Nanobody variants against the bacterial RNA-binding protein KhpA

Target, KhpA: MHEDQQFLETLVKALVDHPEVVKTNRTVDEMGVLLTLDVHAEDMGKIIGRSGNTAKAIRTLLRVVGMKHDARVNLKINEPEGGRVSRDMEASMEPNGNDVPNEPKSLDQAIDDLKI

Starting nanobody (VHH): QVQLVETGGGLVQPGGSLRLSCTASGFAVSDYHMNWVRQAPGKGLEWLSSIYGESGSTLYADSVKGRFTISRDNAKNTLYLQMNSLQPDDTAVYFCAKENYQDYDPIKLYWGQGTQVTVSS

Predicted structure:
């Protein structure tokens, strides 16, 4: 198991109440490494944190781990079924031309992020 | 408003060099993780390099490591990509991209128009 994936699993299992259902998947393409994370619906709040601060911290740590291995590591936290409303967003990059991008909070506006 | 404008593309011979610039407005480049990405004709997107926010740490894809150098000038709010030893397969549109942090969705990138780089004799 790659260090970045193992680190993510170890960290998340320590943070949640249902570590036995924590799952990660790792894929690599021209956009780098994508780790996907599945947790129990009751644990989503623990992983996201207030204003997304816990998720941001996890991403920051994964980037440091990725830098040790010269890899760009991205994290996607999958929405559990029956938890929050599902979103049809994907990890991808789309050129928009020179239109003015919106504020940092435009995630809910269905703009795709970096694809792995 | 967030805007990114890439410049510096053009036609260059194999083995040549170009320096791309990306001028940002509406945010400070030192506050965000910034990236260079390219799209070759008929191909998907390829991440090339990152420079991370306050730390200034850099990262490179294997395909460009040793040939390309990302840098920034925080006073001019400008991101750079120095490209050396260019080859025909480096021909692409090059984009400057700003990362945006999201709660549990994938990292969102904001892009400019891109600048064309053509490597041909």
């Amino acid at each position: 198991m790659h260090e970045d994936q193992q680190f993510l699993e170890t960290l998340v299992k320590a943070l949640v109440d249902h570590p036995e259902v924590v799952k990660t998947n790792r894929t690599v393409d021209e956009m780098g490494v994508l780790l996907t994370l599945d947790v129990h619906a009751e644990d989503m709040g623990k992983i996201i944190g207030r204003s997304g601060n816990t998720a941001k911290a996890i991403r920051t740590l994964l980037r440091v781990v990725g830098m040790k291995h010269d890899a760009r590591v991205n994290l996607k936290i999958n929405e559990p079924e029956g938890g929050r409303v599902s979103r049809d967003m994907e990890a991808s990059m789309e050129p928009n031309g020179n239109d003015v991008p919106n504020e940092p909070k435009s995630l809910d506006q269905a703009i795709d992020d970096l694809k792995i | 408003q967030v805007q990114l404008v890439e410049t510096g593309g053009g036609l260059v011979q194999p083995g040549g060099s170009l320096r791309l610039s990306c001028t940002a407005s509406g945010f400070a480049v030192s506050d965000y993780h910034m990236n260079w990405v390219r799209q070759a004709p008929g191909k998907g997107l390829e991440w090339l390099s990152s420079i991370y926010g306050e730390s200034g740490s850099t990262l490179y894809a294997d395909s460009v490591k040793g040939r390309f150098t990302i840098s920034r000038d925080n006073a001019k709010n400008t991101l750079y990509l120095q490209m050396n030893s260019l080859q025909p397969d480096d021909t692409a549109v090059y984009f400057c991209a700003k990362e945006n942090y999201q709660d549990y969705d994938p990292i969102k990138l904001y892009w400019g128009q891109g600048t064309q780089v053509t490597v041909s004799s």

The site on KhpA combines helical residues (M44, I48, K56, R59, R63, M67), strand residues (L34, N74 to I77) and loops, including R72 and the stretch from N98 to E103. It offers several basic side chains alongside hydrophobic ones. Numbering is sequential along each chain, not by an antibody scheme.

All structures and binding effects here are computed, not measured. Each variant is compared with the parent, meaning the best design so far. The starting nanobody has no reliably modelled pose on the target.

1. L109→H changes a CDR3 leucine whose contacts are unknown. The predicted hold on the target is neither tighter nor looser, so the parent stays. H109 hydrogen-bonds to target R72, but that bond brings no evident advantage.

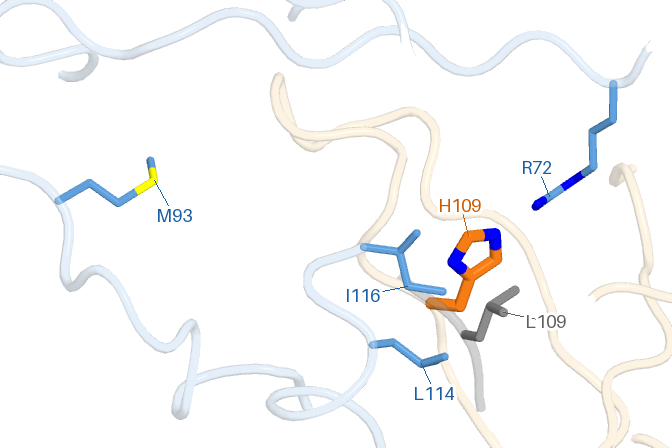
L109→H near target R72 and M93, with the old side chain in gray, the new one in orange and target residues in blue. The close-ups each come from a single predicted structure, whose polar contacts are dashed; the text follows the consensus of the predictions, so the two can differ.

2. D105→E lengthens an acidic CDR3 side chain by one methylene, again with no dependable picture of the old contacts. Predicted binding shows a large increase, and this variant becomes the parent. E105 forms a salt bridge with target K76, while its backbone hydrogen-bonds to target R59. Since the charge is unchanged, the likely gain is reach: glutamate can meet the lysine while the loop stays seated against the arginine.

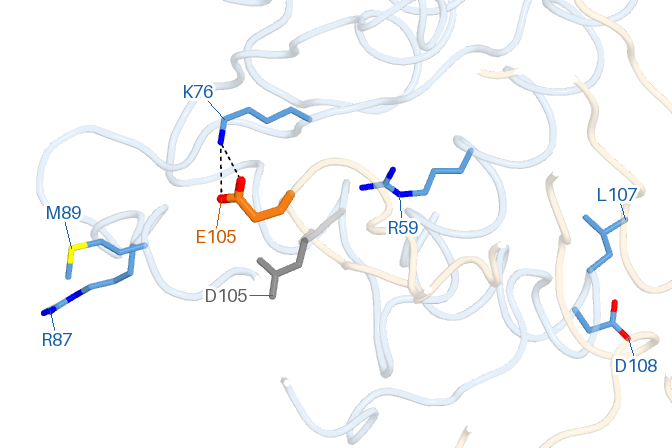
D105→E, with target R59 and K76 among the surrounding residues.

3. Consider Y104→F in CDR3. The tyrosine lies against target M44, I48, I77 and E79 and shares a backbone-to-backbone hydrogen bond with I77. Relative to the parent, predicted affinity is lowered. Phenylalanine keeps all these contacts, although the pose shifts. The hydroxyl seems to matter, but the contacts do not show why.

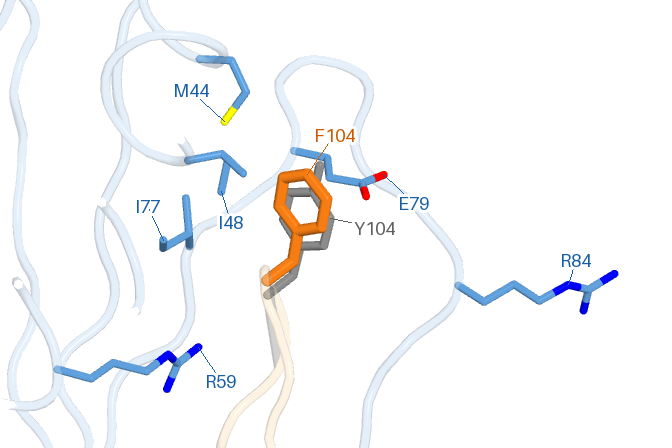
Y104→F beside target M44, I48, I77 and E79.

4. H33→N replaces a CDR1 histidine that rests against target R63 and hydrogen-bonds to it. The modelled hold is about the same, and the mutation is not kept. The pose shifts and N33 only grazes R63, suggesting that the histidine's interaction contributes little.

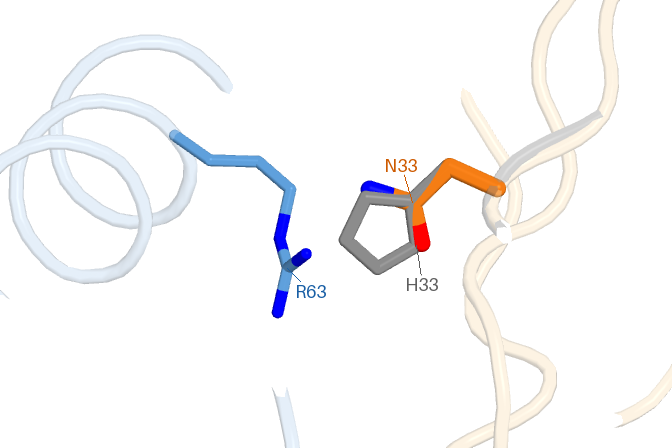
H33→N beside target R63, with the old binder laid onto the new pose.

5. Q102→G removes the side chain of a CDR3 residue whose backbone hydrogen-bonds to target R59. Computed binding shows a large decrease. In the shifted pose, G102 hardly reaches R59 and binder D103 loses its own backbone bond to it. Binder Y101 also lets go of target G52 and K56. Glycine can make the same backbone bonds as glutamine, so the likely problem is extra flexibility that unsettles the neighbouring residues.

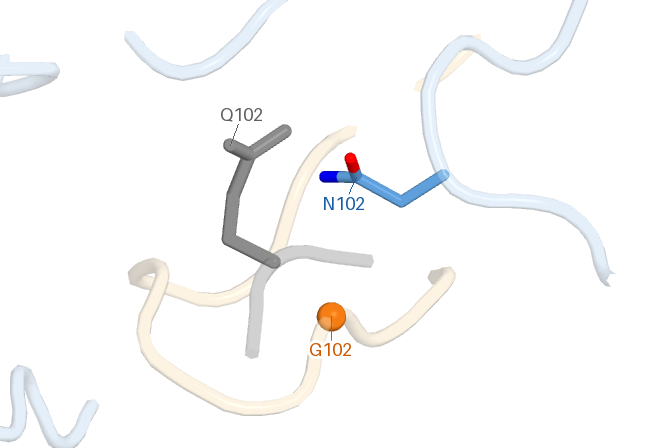
The binder's Q102→G mutation, shown with target N102.

6. Consider Y101→T, where the CDR3 tyrosine lies along target K56 and R59 and hydrogen-bonds to the backbone of target G52. Predicted affinity falls far below the parent's. The variant cannot be placed reliably on the target. A short, branched threonine probably cannot cover the long lysine and arginine side chains as an aromatic ring does.

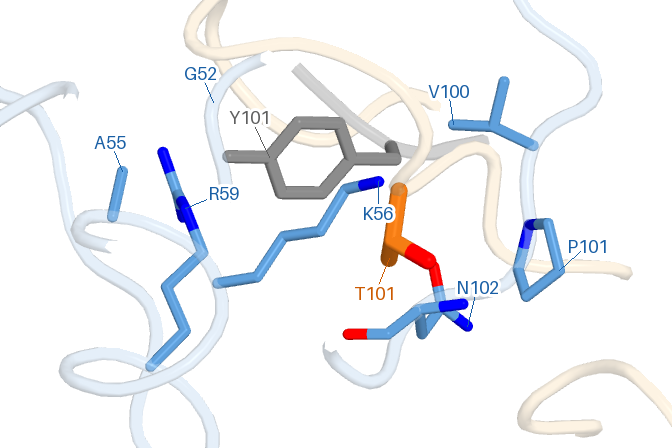
Y101→T laid onto the parent's pose, near target G52, K56 and R59.

7. H33→W puts a larger ring system in place of the histidine that contacts target R63. The predicted hold is much looser, and no dependable pose emerges. Because asparagine is tolerated here, excess bulk is a likelier cause than loss of the histidine's hydrogen bond.

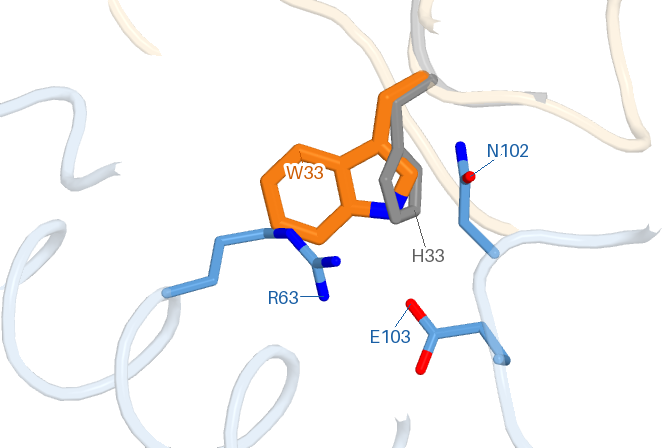
H33→W laid onto the parent's pose, near target R63, N102 and E103.

8. P106→W replaces a CDR3 proline nestled against target L34 and K76. Predicted binding drops sharply, with no trustworthy pose to inspect. Tryptophan may be too large for this spot, and the loop may also miss proline's restraint on its backbone.

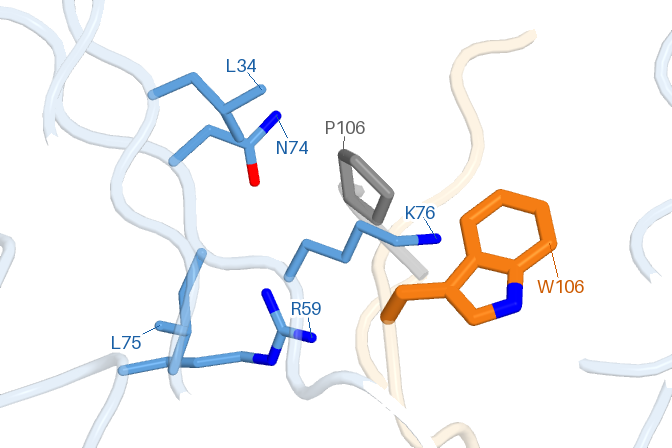
P106→W on the parent's pose, with target L34, N74 and K76.

9. Consider E99→R, which reverses the charge of a CDR3 glutamate salt-bridged to target R72. Computed affinity is greatly lowered. No binding mode can be assigned with confidence. The natural inference is that an attractive pair has given way to two arginines that repel each other.

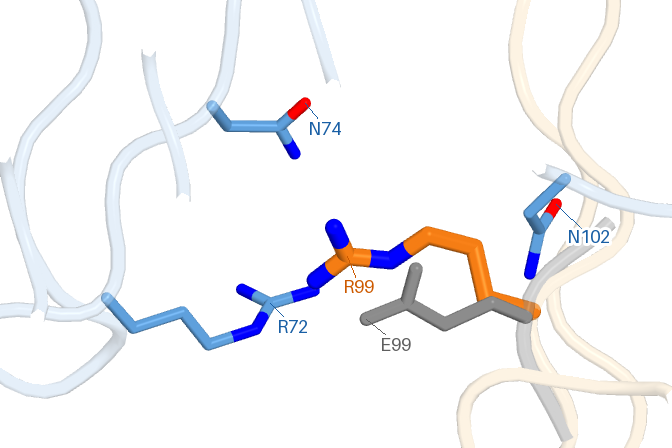
E99→R overlaid on the parent's pose, near target R72, N74 and N102.

10. H33→S puts a small polar residue where histidine touches and hydrogen-bonds to target R63. The expected hold is neither tighter nor looser, so histidine stays. Serine also hydrogen-bonds to R63, in a shifted pose, and the ring appears dispensable.

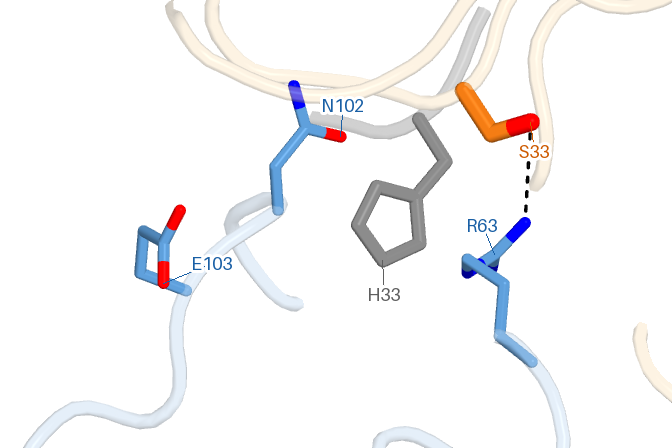
H33→S with target R63, N102 and E103.

11. P106→E exchanges the proline against target L34 and K76 for an acid. Modelled binding shows a large decrease. E106 only brushes target R59, L75 and K76, and the pose shifts. Binder N35 and Y104 pick up hydrogen bonds to target R72 and S51, respectively, but binder L59 leaves target M67 and binder Y101 leaves target G52 and R59. With both tryptophan and glutamate doing poorly, proline's compact, constrained shape is probably what counts, even beside a lysine.

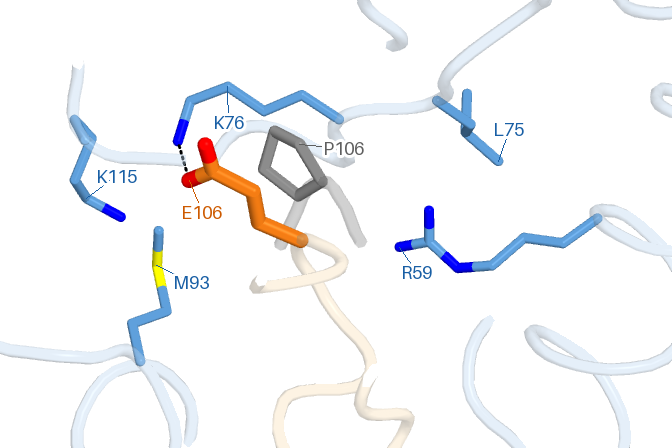
P106→E near target R59, L75 and K76, with the old binder laid onto the new pose.

12. Consider I107→P in CDR3. The isoleucine leans on target R59, and its backbone hydrogen-bonds to target N74. Predicted affinity is raised, and this becomes the parent. P107 itself makes only glancing contact with those residues. As the pose shifts, binder Y101, E105 and P106 gain packing against target N102, K76 and N74, respectively, while binder H33 loses target R63 and P106 loses target L34. A second consecutive proline may stiffen the loop in a shape that suits its neighbours.

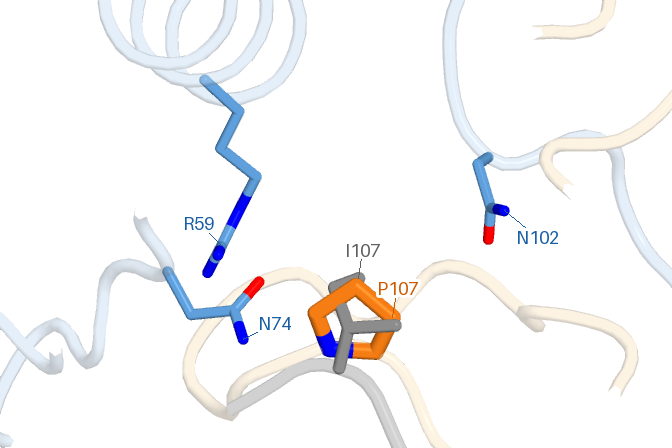
I107→P with target R59, N74 and N102.

13. Y110→N shrinks a CDR3 tyrosine that touches target S92. The predicted hold is essentially unchanged, and the parent stays. N110 has no lasting target contact, and binder Y101 loses target N102, so neither contact seems to carry much weight.

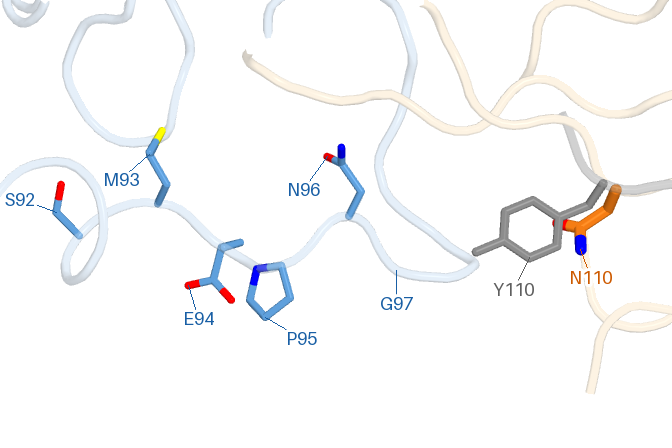
Y110→N beside the target stretch from S92 to G97.

14. Y32→F removes the hydroxyl from a CDR1 tyrosine lying against target D99 and P101. Computed binding shows no clear change, so tyrosine is retained. The pose shifts and F32 finds no steady partner, while binder Y101 trades its contact with target N102 for a hydrogen bond to the backbone of target K56. Position 32 looks peripheral.

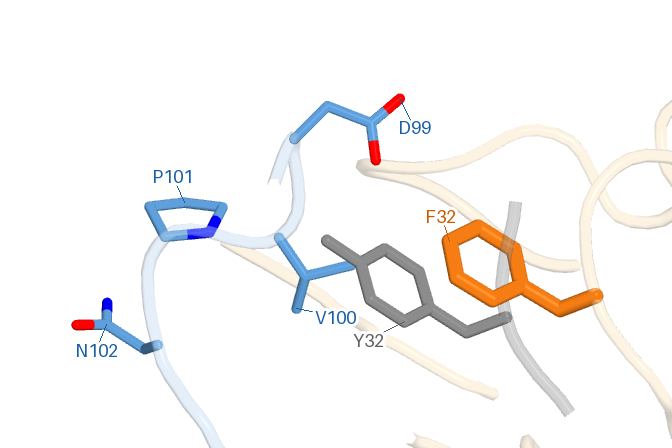
Y32→F near target D99, V100, P101 and N102.

15. Consider E99→Q. In this parent, the glutamate salt-bridges to target R72 and hydrogen-bonds to target N102. Predicted affinity is greatly lowered, and the pose becomes uncertain. Glutamine has nearly the same size and can still form hydrogen bonds, so this result and the arginine variant both point to a need for negative charge.

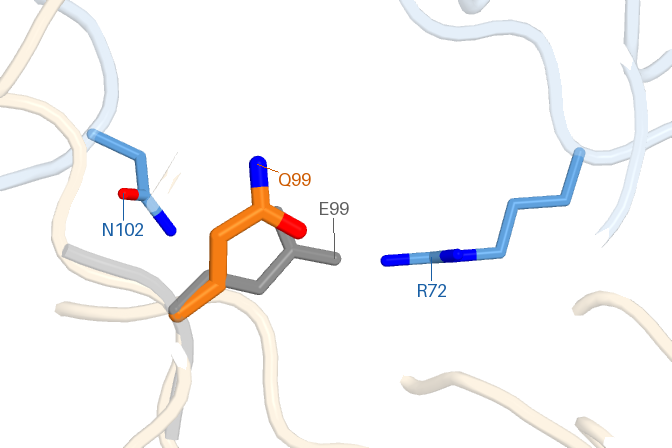
E99→Q laid onto the parent's pose, with target R72 and N102.

16. H33→N is now made in a parent whose histidine sits against target N102 and E103. The modelled hold is neither tighter nor looser, and the parent stands. N33 skims target R63, and binder Y101 loses target N102. These loop contacts appear to be worth little.

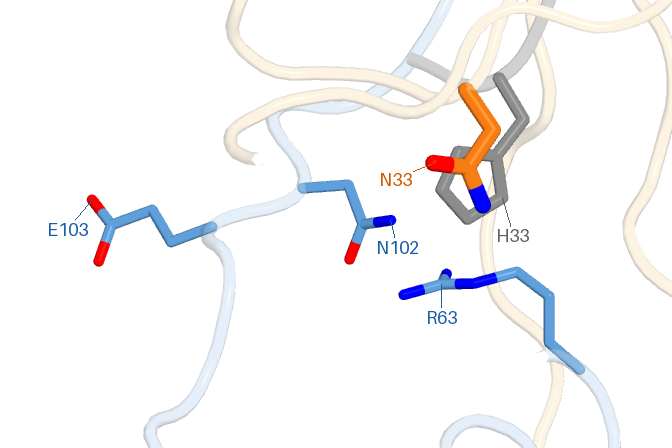
H33→N in the D105→E/I107→P background, near target R63, N102 and E103.

17. D103→L replaces a CDR3 aspartate that touches target I48 and hydrogen-bonds through its backbone to target R59. Predicted binding increases, and the mutation is carried forward. Leucine keeps both interactions and adds target M93, although binder Y101 loses its bond to target G52 and its contact with target N102. A nonpolar side chain probably suits isoleucine and methionine better than a carboxylate, which is costly to shield from water.

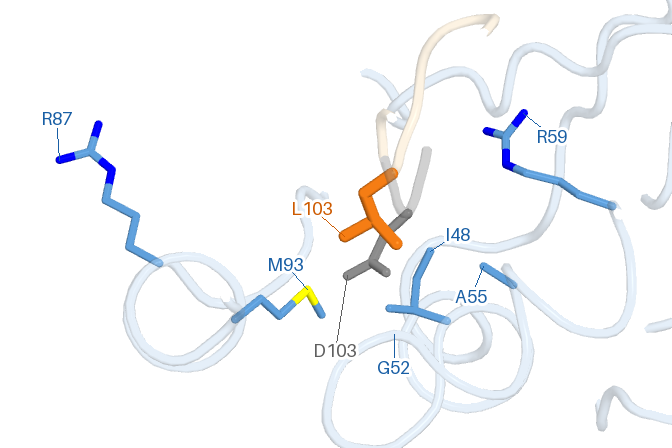
D103→L with target I48, G52, R59 and M93.

18. Consider H33→N in the new parent, where histidine contacts target R63, N102 and E103. Expected affinity is neither raised nor lowered, and histidine stays. N33 retains only a faint contact with R63, again suggesting that the histidine's packing is optional.

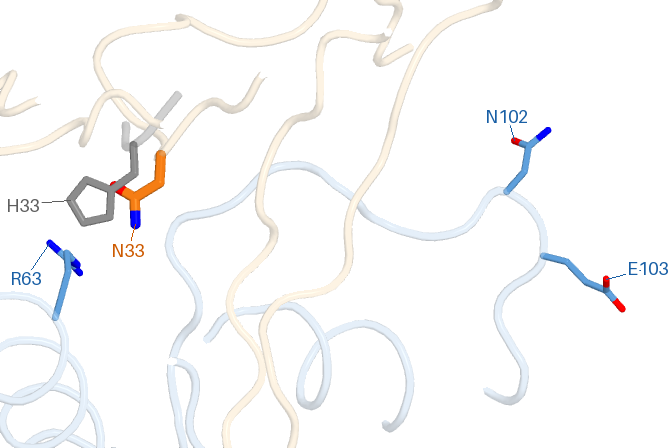
H33→N in the parent carrying L103, near target R63, N102 and E103.

19. Y32→L replaces a tyrosine that now rests on target D99 and V100 and hydrogen-bonds to the D99 backbone. The predicted hold is about the same, so the mutation is not kept. Leucine makes no persistent contact. As with phenylalanine, letting go of this target loop seems to cost little.

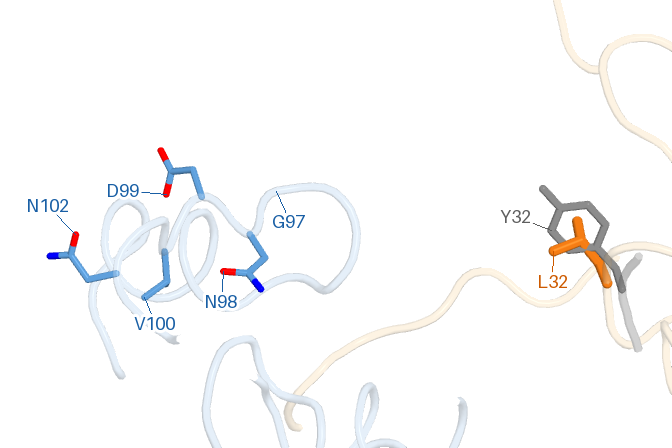
Y32→L near target N98, D99 and V100.

The best design overall is D103→L/D105→E/I107→P, which has a confidently modelled interface and is predicted to bind far better than the start.

Its sequence: QVQLVETGGGLVQPGGSLRLSCTASGFAVSDYHMNWVRQAPGKGLEWLSSIYGESGSTLYADSVKGRFTISRDNAKNTLYLQMNSLQPDDTAVYFCAKENYQLYEPPKLYWGQGTQVTVSS

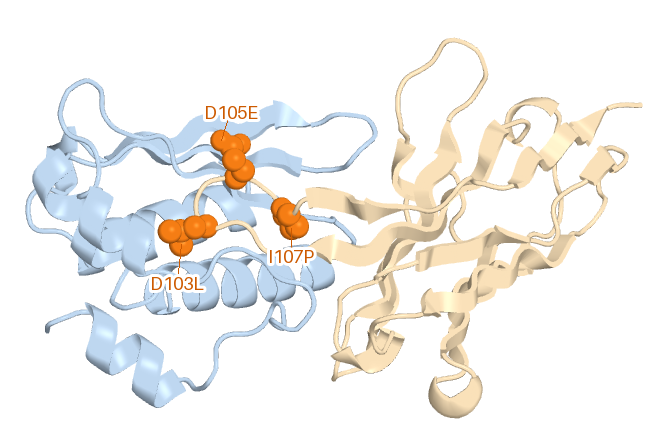
The whole final complex, with KhpA in pale blue, the nanobody in pale orange and the side chains of D103→L/D105→E/I107→P as orange spheres.

Against this target, the predictions favor an interface carried by CDR3. They prefer glutamate at binder positions 99 and 105, paired with target R72 and K76, and leucine at 103 against target I48 and M93. Tyrosine is favored at 101, along target K56 and R59, and at 104, by target M44 and I77. Prolines at 106 and 107 probably keep the loop in shape. Outside CDR3, binder W47, Y52, L59 and K65 also contact the target, but no variant tests them.

Binder positions 32 and 110 tolerate the replacements tried, and 33 accepts small polar residues. The predictions argue against removing or reversing the charge at 99, shrinking 101 to threonine, putting glycine at 102, dropping the hydroxyl at 104, replacing the proline at 106 or placing tryptophan at 33.